Binder design against a Listeria DNA-binding domain-containing protein

The target is a DNA-binding domain-containing protein from Listeria, or possibly one domain of it.

Target sequence: MEIKTETSGSASTYTVSNADKLALTFVVSGGESWIQVTNASGSSLFGGLIADGETKTIDLAGSKSAKVTIGNATPVTFKINDQVADLAKDAITQKLTINLTDSTSTDTGTSSSSAQ

Starting binder sequence: GYYKIDDDIYVIIKDYTLLSEDKENGEIELKGNLYIKQKDKDTYQTIEGIFLIKEIDDGYIIYRYKNGKLTALFQFDK

Here is the predicted structure of the unmutated complex.
């Protein structure tokens, strides 16, 4: 499974490939954090304060995308399908978008002369 | 007042007791409740405690005192 991460300020987009589902895990240590997870339809799958020393896993139930708001990212380790996914540096409140794709993107081309 | 986390999530601060104010450093200590509300939903979450709201150059940070420790909860833009 591969995770491509694109970060702009306090917002990060994760493109996940070579997986058949999404599950998001938040491991909280050294603090606490309010976290909300919504699916692509806008329905809340989780919202609440996760205490120091607790771990919360949210199964997306077959959804291919989710949005996450992390109130305080400092004490949080974020995982997608049990693989650590990087959070933005030096941002307390962060916004995440997670998308599952059907294909692996491999940059093996050194030129592309095809017209768009 | 209220603070917007993103396009559809608000943190609302009301019905609180002011504990201290440091105007020189832009800090306010409050005792009460934070209300976290998703836009267009009828439900909200509540975090009770003692909070420090610190003004920064481009917004605010809200901290919570718990177990003798000051831990950040949210950061907002002005």
């Amino acid at each position: 499974m591969e995770i491509k991460t694109e970060t702009s300020g306090s917002a990060s987009t994760y493109t996940v490939s070579n997986a058949d589902k999404l599950a998001l895990t938040f491991v909280v240590s050294g603090g606490e954090s309010w976290i909300q997870v919504t699916n692509a339809s806008g329905s809340s799958l989780f919202g609440g304060l996760i205490a120091d020393g607790e771990t919360k896993t949210i199964d997306l139930a077959g959804s291919k995308s989710a949005k996450v708001t992390i109130g305080n990212a400092t004490p949080v380790t974020f995982k997608i399908n049990d693989q650590v996914a990087d959070l933005a540096k030096d941002a307390i409140t962060q916004k995440l978008t997670i998308n599952l794709t059907d294909s692996t993107s491999t940059d093996t081309g050194t030129s592309s002369s095809s017209a768009q | 007042g209220y603070y917007k986390i993103d396009d559809d999530i608000y943190v609302i601060i009301k019905d609180y007791t002011l504990l201290s104010e440091d105007k020189e450093n832009g800090e306010i200590e409050l005792k009460g409740n934070l209300y976290i509300k998703q836009k267009d939903k009828d439900t909200y979450q509540t975090i009770e405690g003692i909070f420090l709201i610190k003004e920064i150059d481009d917004g605010y940070i809200i901290y919570r005192y718990k177990n003798g420790k000051l831990t950040a909860l949210f950061q907002f833009d002005k």

Every binding outcome here is computed from the interface of a predicted structure, and nothing is measured.

Trial 1 changes the starting binder, the initial parent sequence, from R to E at position 64, A to V at 72 and Q to M at 75. R64 forms a salt bridge with target E32, while A72 and Q75 rest against target I92. Predicted affinity decreases sharply, and no reliable complex emerges. Repulsion from target E32 is a plausible cause, though any of the changes could contribute.

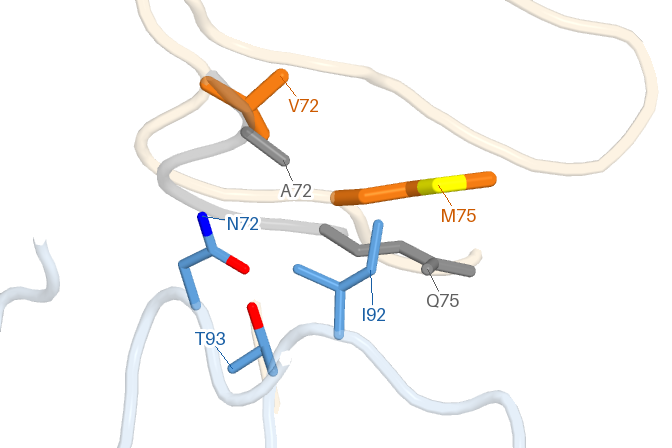
Q to M at position 75 and A to V at 72 near target N72, I92 and T93, with old side chains gray, new ones orange and target residues blue. Throughout, dashed lines are the polar contacts of just the one model drawn; the discussion ignores those that don't recur across predictions.

Trial 2 changes L to M at position 73, F to L at 74 and Q to T at 75. The original residues meet target N72 (backbone to backbone), W34 and I92, respectively. The variant is a far poorer predicted binder, with no dependable placement. Leucine may be unable to replace an aromatic ring against target W34.

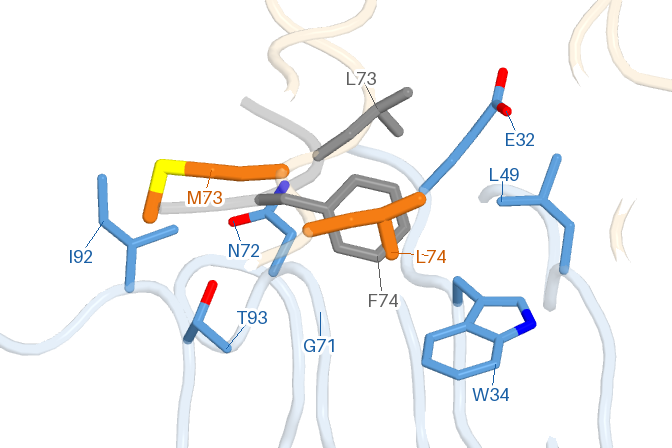
L to M at position 73 and F to L at 74 near target W34, G71 and N72.

Trial 3 changes I to E at position 5 and K to N at 69. I5 grazes target W34, T69, T93 and K95, and K69 grazes target G30. Predicted affinity decreases. Neither new residue keeps a contact, and binder I9 leaves target T69. Binder D6 and D8 gain salt bridges to target K95, which apparently cannot offset the lost packing.

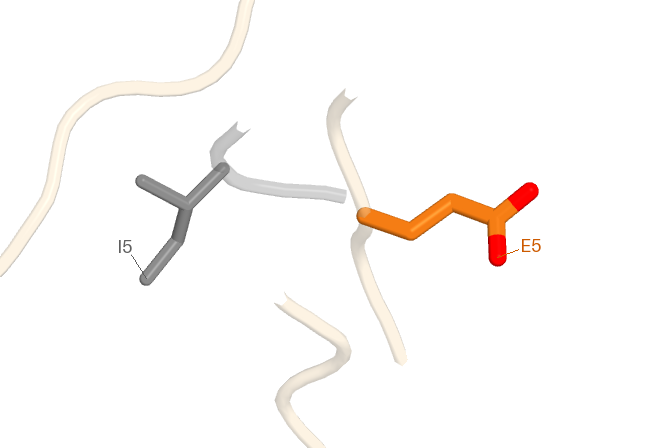
I to E at position 5, with the old binder overlaid on the new pose.

Trial 4 changes Q to D at position 45 and F to S at 74. Both original residues lie against target W34, and Q45 also hydrogen-bonds to it. A large decrease in predicted affinity follows, and the binding mode is uncertain. Serine probably leaves the tryptophan poorly covered, but its effect is not isolated.

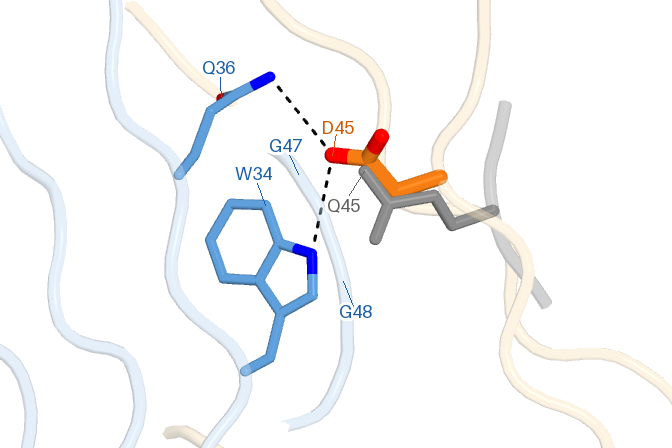
Q to D at position 45 near target W34, Q36, G47 and G48.

Trial 5 changes I to E at position 28, Q to D at 38 and G to K at 59. Only Q38 is at the interface, hydrogen-bonding to target Q36. Predicted affinity is about the same, and the parent sequence stays. The shorter D38 loses that bond, suggesting it is dispensable.

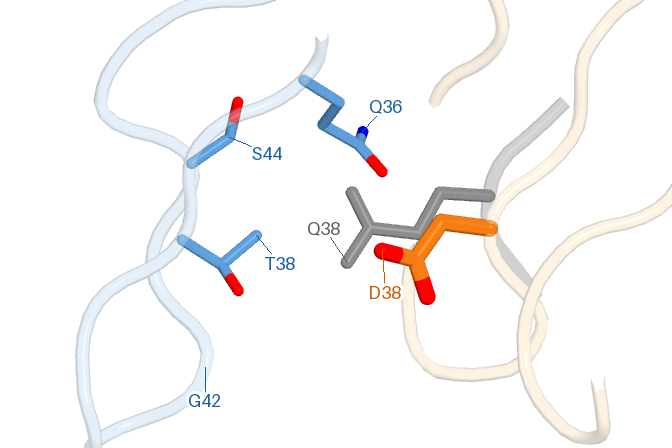
Q to D at position 38 near target Q36 and S44.

Trial 6 changes Q to E at position 38 and L to F at 73, residues that bond to target Q36 and the target N72 backbone, respectively. Predicted affinity holds roughly level, and neither change is kept. E38 retains its bond and adds target W34 and S44, while F73 lies against target E32 and L49 without the backbone bond. Gains and losses may cancel.

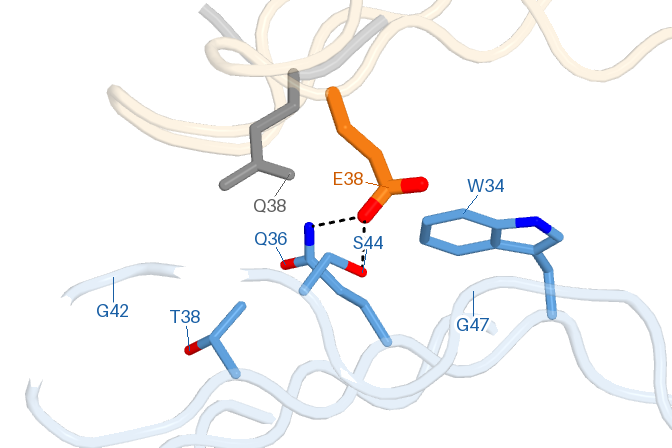
Q to E at position 38 near target W34, Q36 and S44.

Trial 7 changes Q to E at position 45, A to T at 72 and F to Y at 74. Q45 and F74 contact target W34, and A72 contacts target N72 and I92. This is a much poorer predicted binder, without a trustworthy pose. Tyrosine's hydroxyl may fit badly near target G71, although the other changes could be responsible.

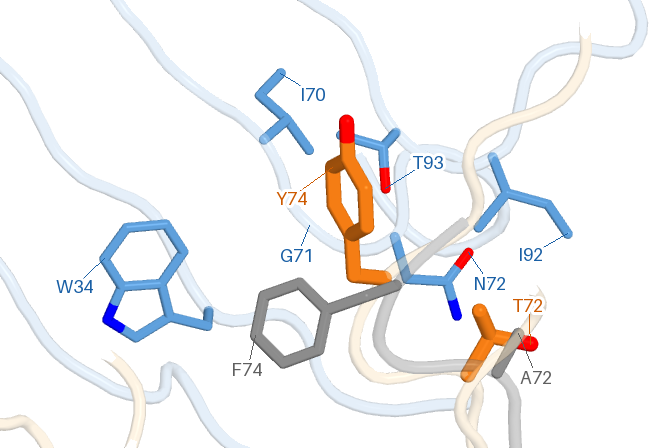
A to T at position 72 and F to Y at 74, overlaid on the earlier pose near target W34, G71 and I92.

Trial 8 changes I to V at position 5, L to N at 73 and Q to V at 75. I5 only brushes the target, while L73 and Q75 bond through their backbones to target N72 and T93. Predicted affinity decreases greatly, leaving the contacts unresolved. Asparagine is a poor strand former and may unsettle this binding strand.

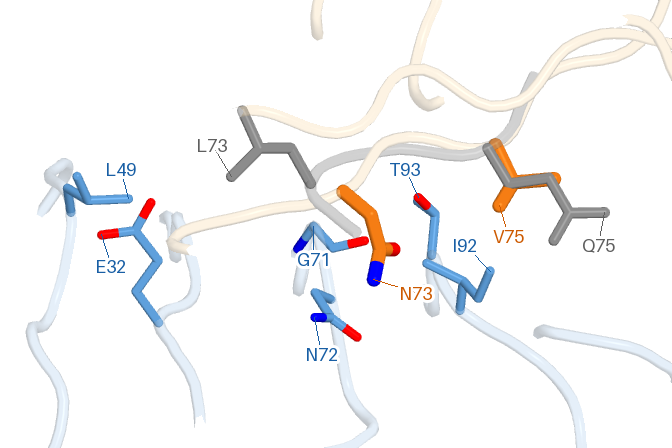
L to N at position 73 and Q to V at 75, overlaid on the earlier pose near target N72, I92 and T93.

Trial 9 changes D to L at position 6, I to T at 36 and K to A at 66. D6 hydrogen-bonds to target T69, I36 touches target W34, and K66 pairs with target E32. The result is a poorer predicted binder. T36 still reaches the tryptophan, but the hydrogen bond and salt bridge disappear, which likely contributes.

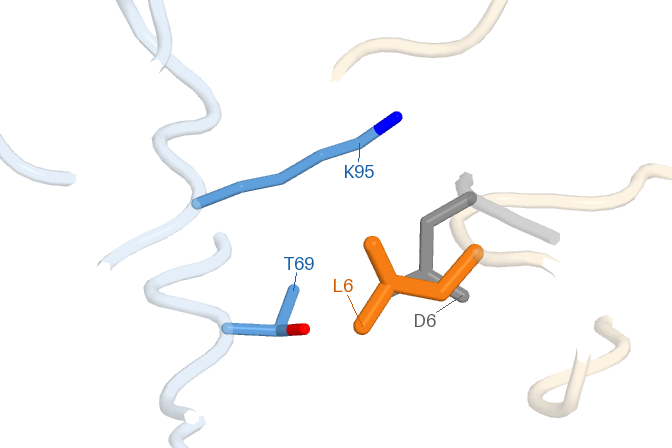
D to L at position 6 near target T69 and K95.

Trial 10 changes Q to A at position 45, L to F at 73 and F to V at 74. Q45 and F74 touch target W34, and L73 bonds to target N72. Predicted affinity decreases steeply, with no convincing complex. Since F73 is tolerated in trial 6, the smaller side chains around target W34 are the likelier cause.

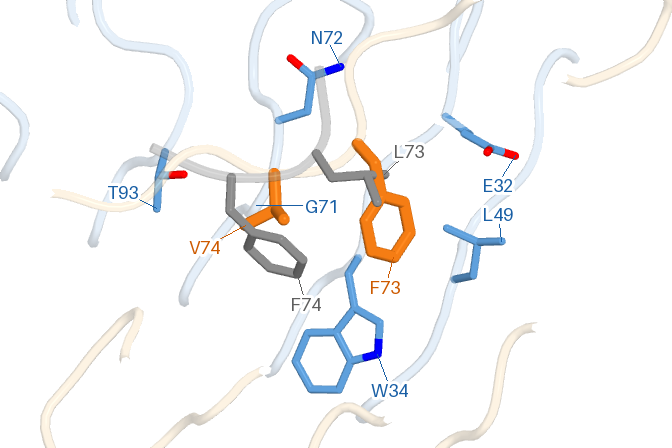
L to F at position 73 and F to V at 74 near target E32, W34 and N72.

Trial 11 changes K to I at position 41, R to Q at 64 and K to A at 69. The lysines skim target G42 and G30, and R64 pairs with target E32. Predicted affinity decreases, and the pose is uncertain. As in trial 1, losing the arginine's salt bridge may matter.

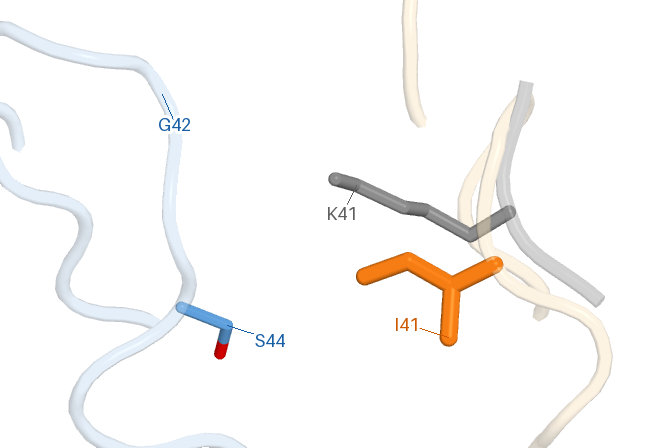
K to I at position 41 near target G42 and S44.

Trial 12 changes V to I at position 11, E to K at 29 and Q to D at 45. Only Q45 contacts the target, at W34 and G47. The variant is a better predicted binder and becomes the parent sequence. D45 keeps the hydrogen bond to target W34 and adds one to the target G48 backbone. Binder Q38 now reaches target W34 and S44, and binder I9 reaches target Q36. The shorter aspartate may let the surfaces settle closer, though its companion changes could help. This also points to serine as the problem in trial 4.

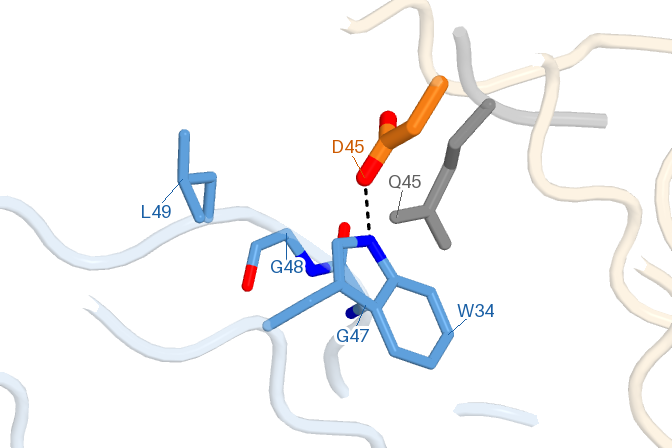
Q to D at position 45 near target W34, G47 and G48.

Trial 13 changes K to R at position 41, D to E at 45 and A to S at 72. K41 brushes target S44, D45 bonds to target W34 and G48, and A72 meets target N72 and I92. Against the new parent sequence, predicted affinity decreases. S72 preserves its contacts and R41 leans on target S44, but E45 only rests on target G47. Its extra length probably misplaces the carboxylate.

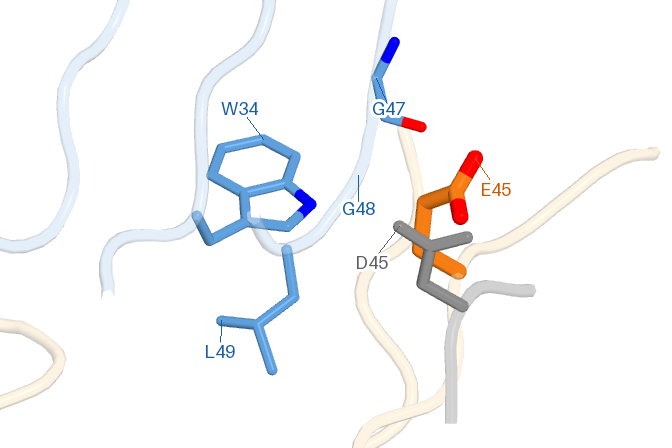
D to E at position 45 near target W34, G47 and G48.

Trial 14 changes D to H at position 45 and A to E at 72, replacing partners of target W34 and I92, respectively. A poorer predicted binder results. E72 keeps alanine's contacts, but H45 shifts to the target G47 backbone, and binder I61 leaves target I92. Losing the bond to the tryptophan again seems costly.

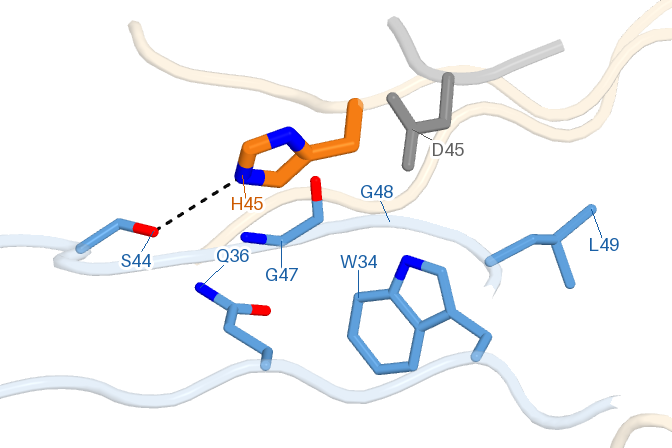
D to H at position 45 near target W34, G47 and G48.

Trial 15 changes D to T at position 45 and L to Y at 73. D45 engages target W34 and G48, and L73 engages target E32 and N72. Predicted affinity decreases markedly, and the binder cannot be placed reliably. The missing carboxylate, the bulky tyrosine or both may be responsible.

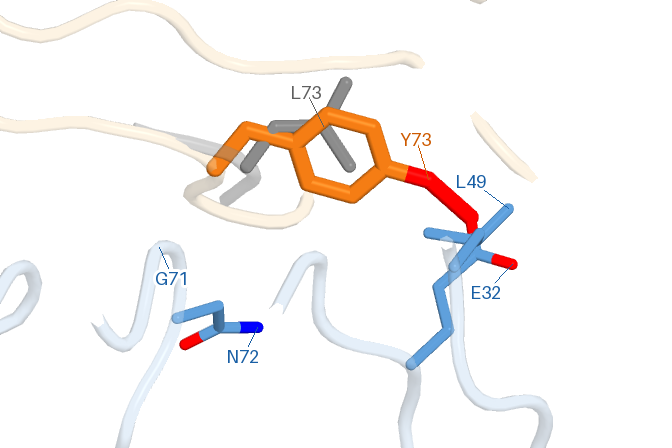
L to Y at position 73 near target E32, L49 and N72.

Trial 16 changes I to L at position 53 and T to N at 71. I53 has no lasting target contact, and T71 lightly touches target E32. Predicted affinity increases, and both changes enter the parent sequence. L53 stays off the interface and N71 only grazes target G31 and E32, so the contacts do not explain the gain.

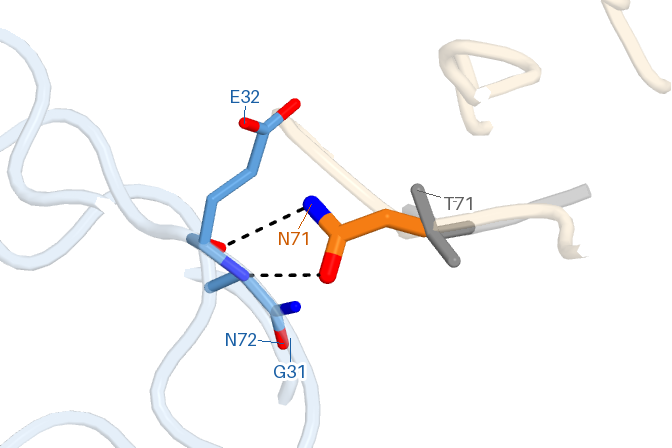
T to N at position 71 near target G31, E32 and N72.

Trial 17 changes K to V at position 69, N to D at 71 and F to R at 74. K69 and N71 skim the target loop from G30 to E32, while F74 sits against target W34 and G71. The variant is a far poorer predicted binder with no settled pose. Arginine likely puts charge where a nonpolar ring fits, and D71 may repel target E32.

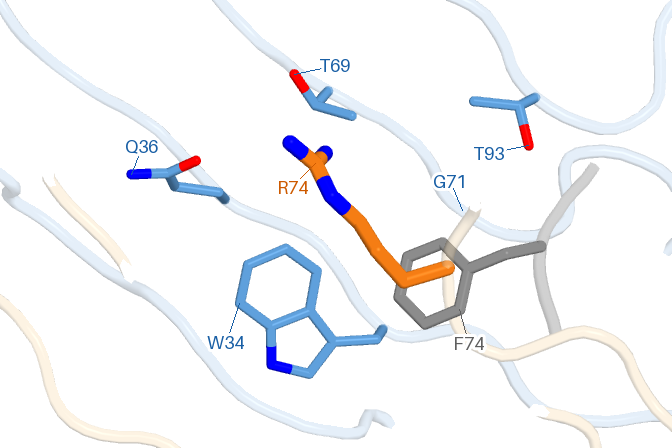
F to R at position 74 near target W34, T69 and G71.

Trial 18 changes I to K at position 12, T to I at 46 and D to E at 77. None of the original residues consistently contacts the target. Predicted affinity increases, and the changes are kept. The new residues also stay off the interface, and binder D6 loses a salt bridge to target K95, so the contacts leave this increase unexplained.

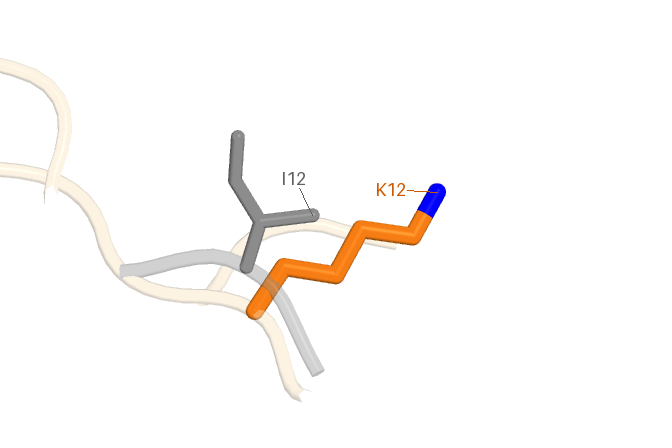
I to K at position 12 of the binder.

The best design combines the changes of trials 12, 16 and 18. It is a far better predicted binder than the start, with a confidently modelled interface.

Final binder sequence: GYYKIDDDIYIKIKDYTLLSEDKENGEIKLKGNLYIKQKDKDTYDIIEGIFLLKEIDDGYIIYRYKNGKLNALFQFEK

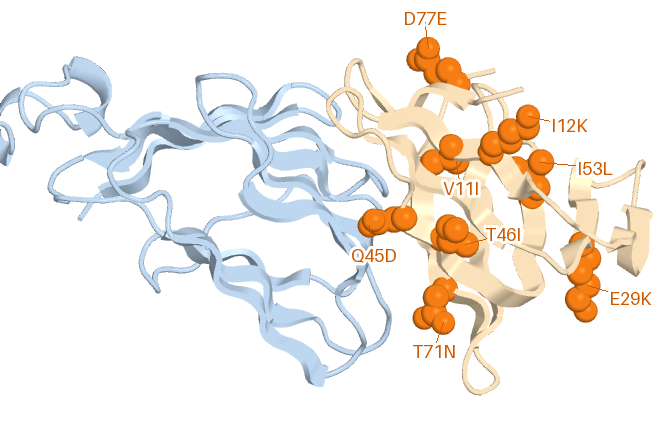
The final complex, with the target pale blue, the binder pale orange and side chains that differ from the start as orange spheres.

The predictions favor a binder that surrounds target W34 with nonpolar I9, I36 and F74 and offers it a short hydrogen-bond acceptor, D45. They also favor positive R64 and K66 beside target E32, and a strand at binder positions 72 to 75 whose backbone bonds to target N72 and T93, with A72 and Q75 against target I92. Binder position 38 appears tolerant of acidic replacements, and salt bridges to target K95 do not track predicted affinity.

The changes to avoid are replacing F74, exchanging D45 for E, H or T, and removing positive charge at positions 64 or 66. Every such variant is a poorer predicted binder, although each carries other changes too, so these preferences remain inferences.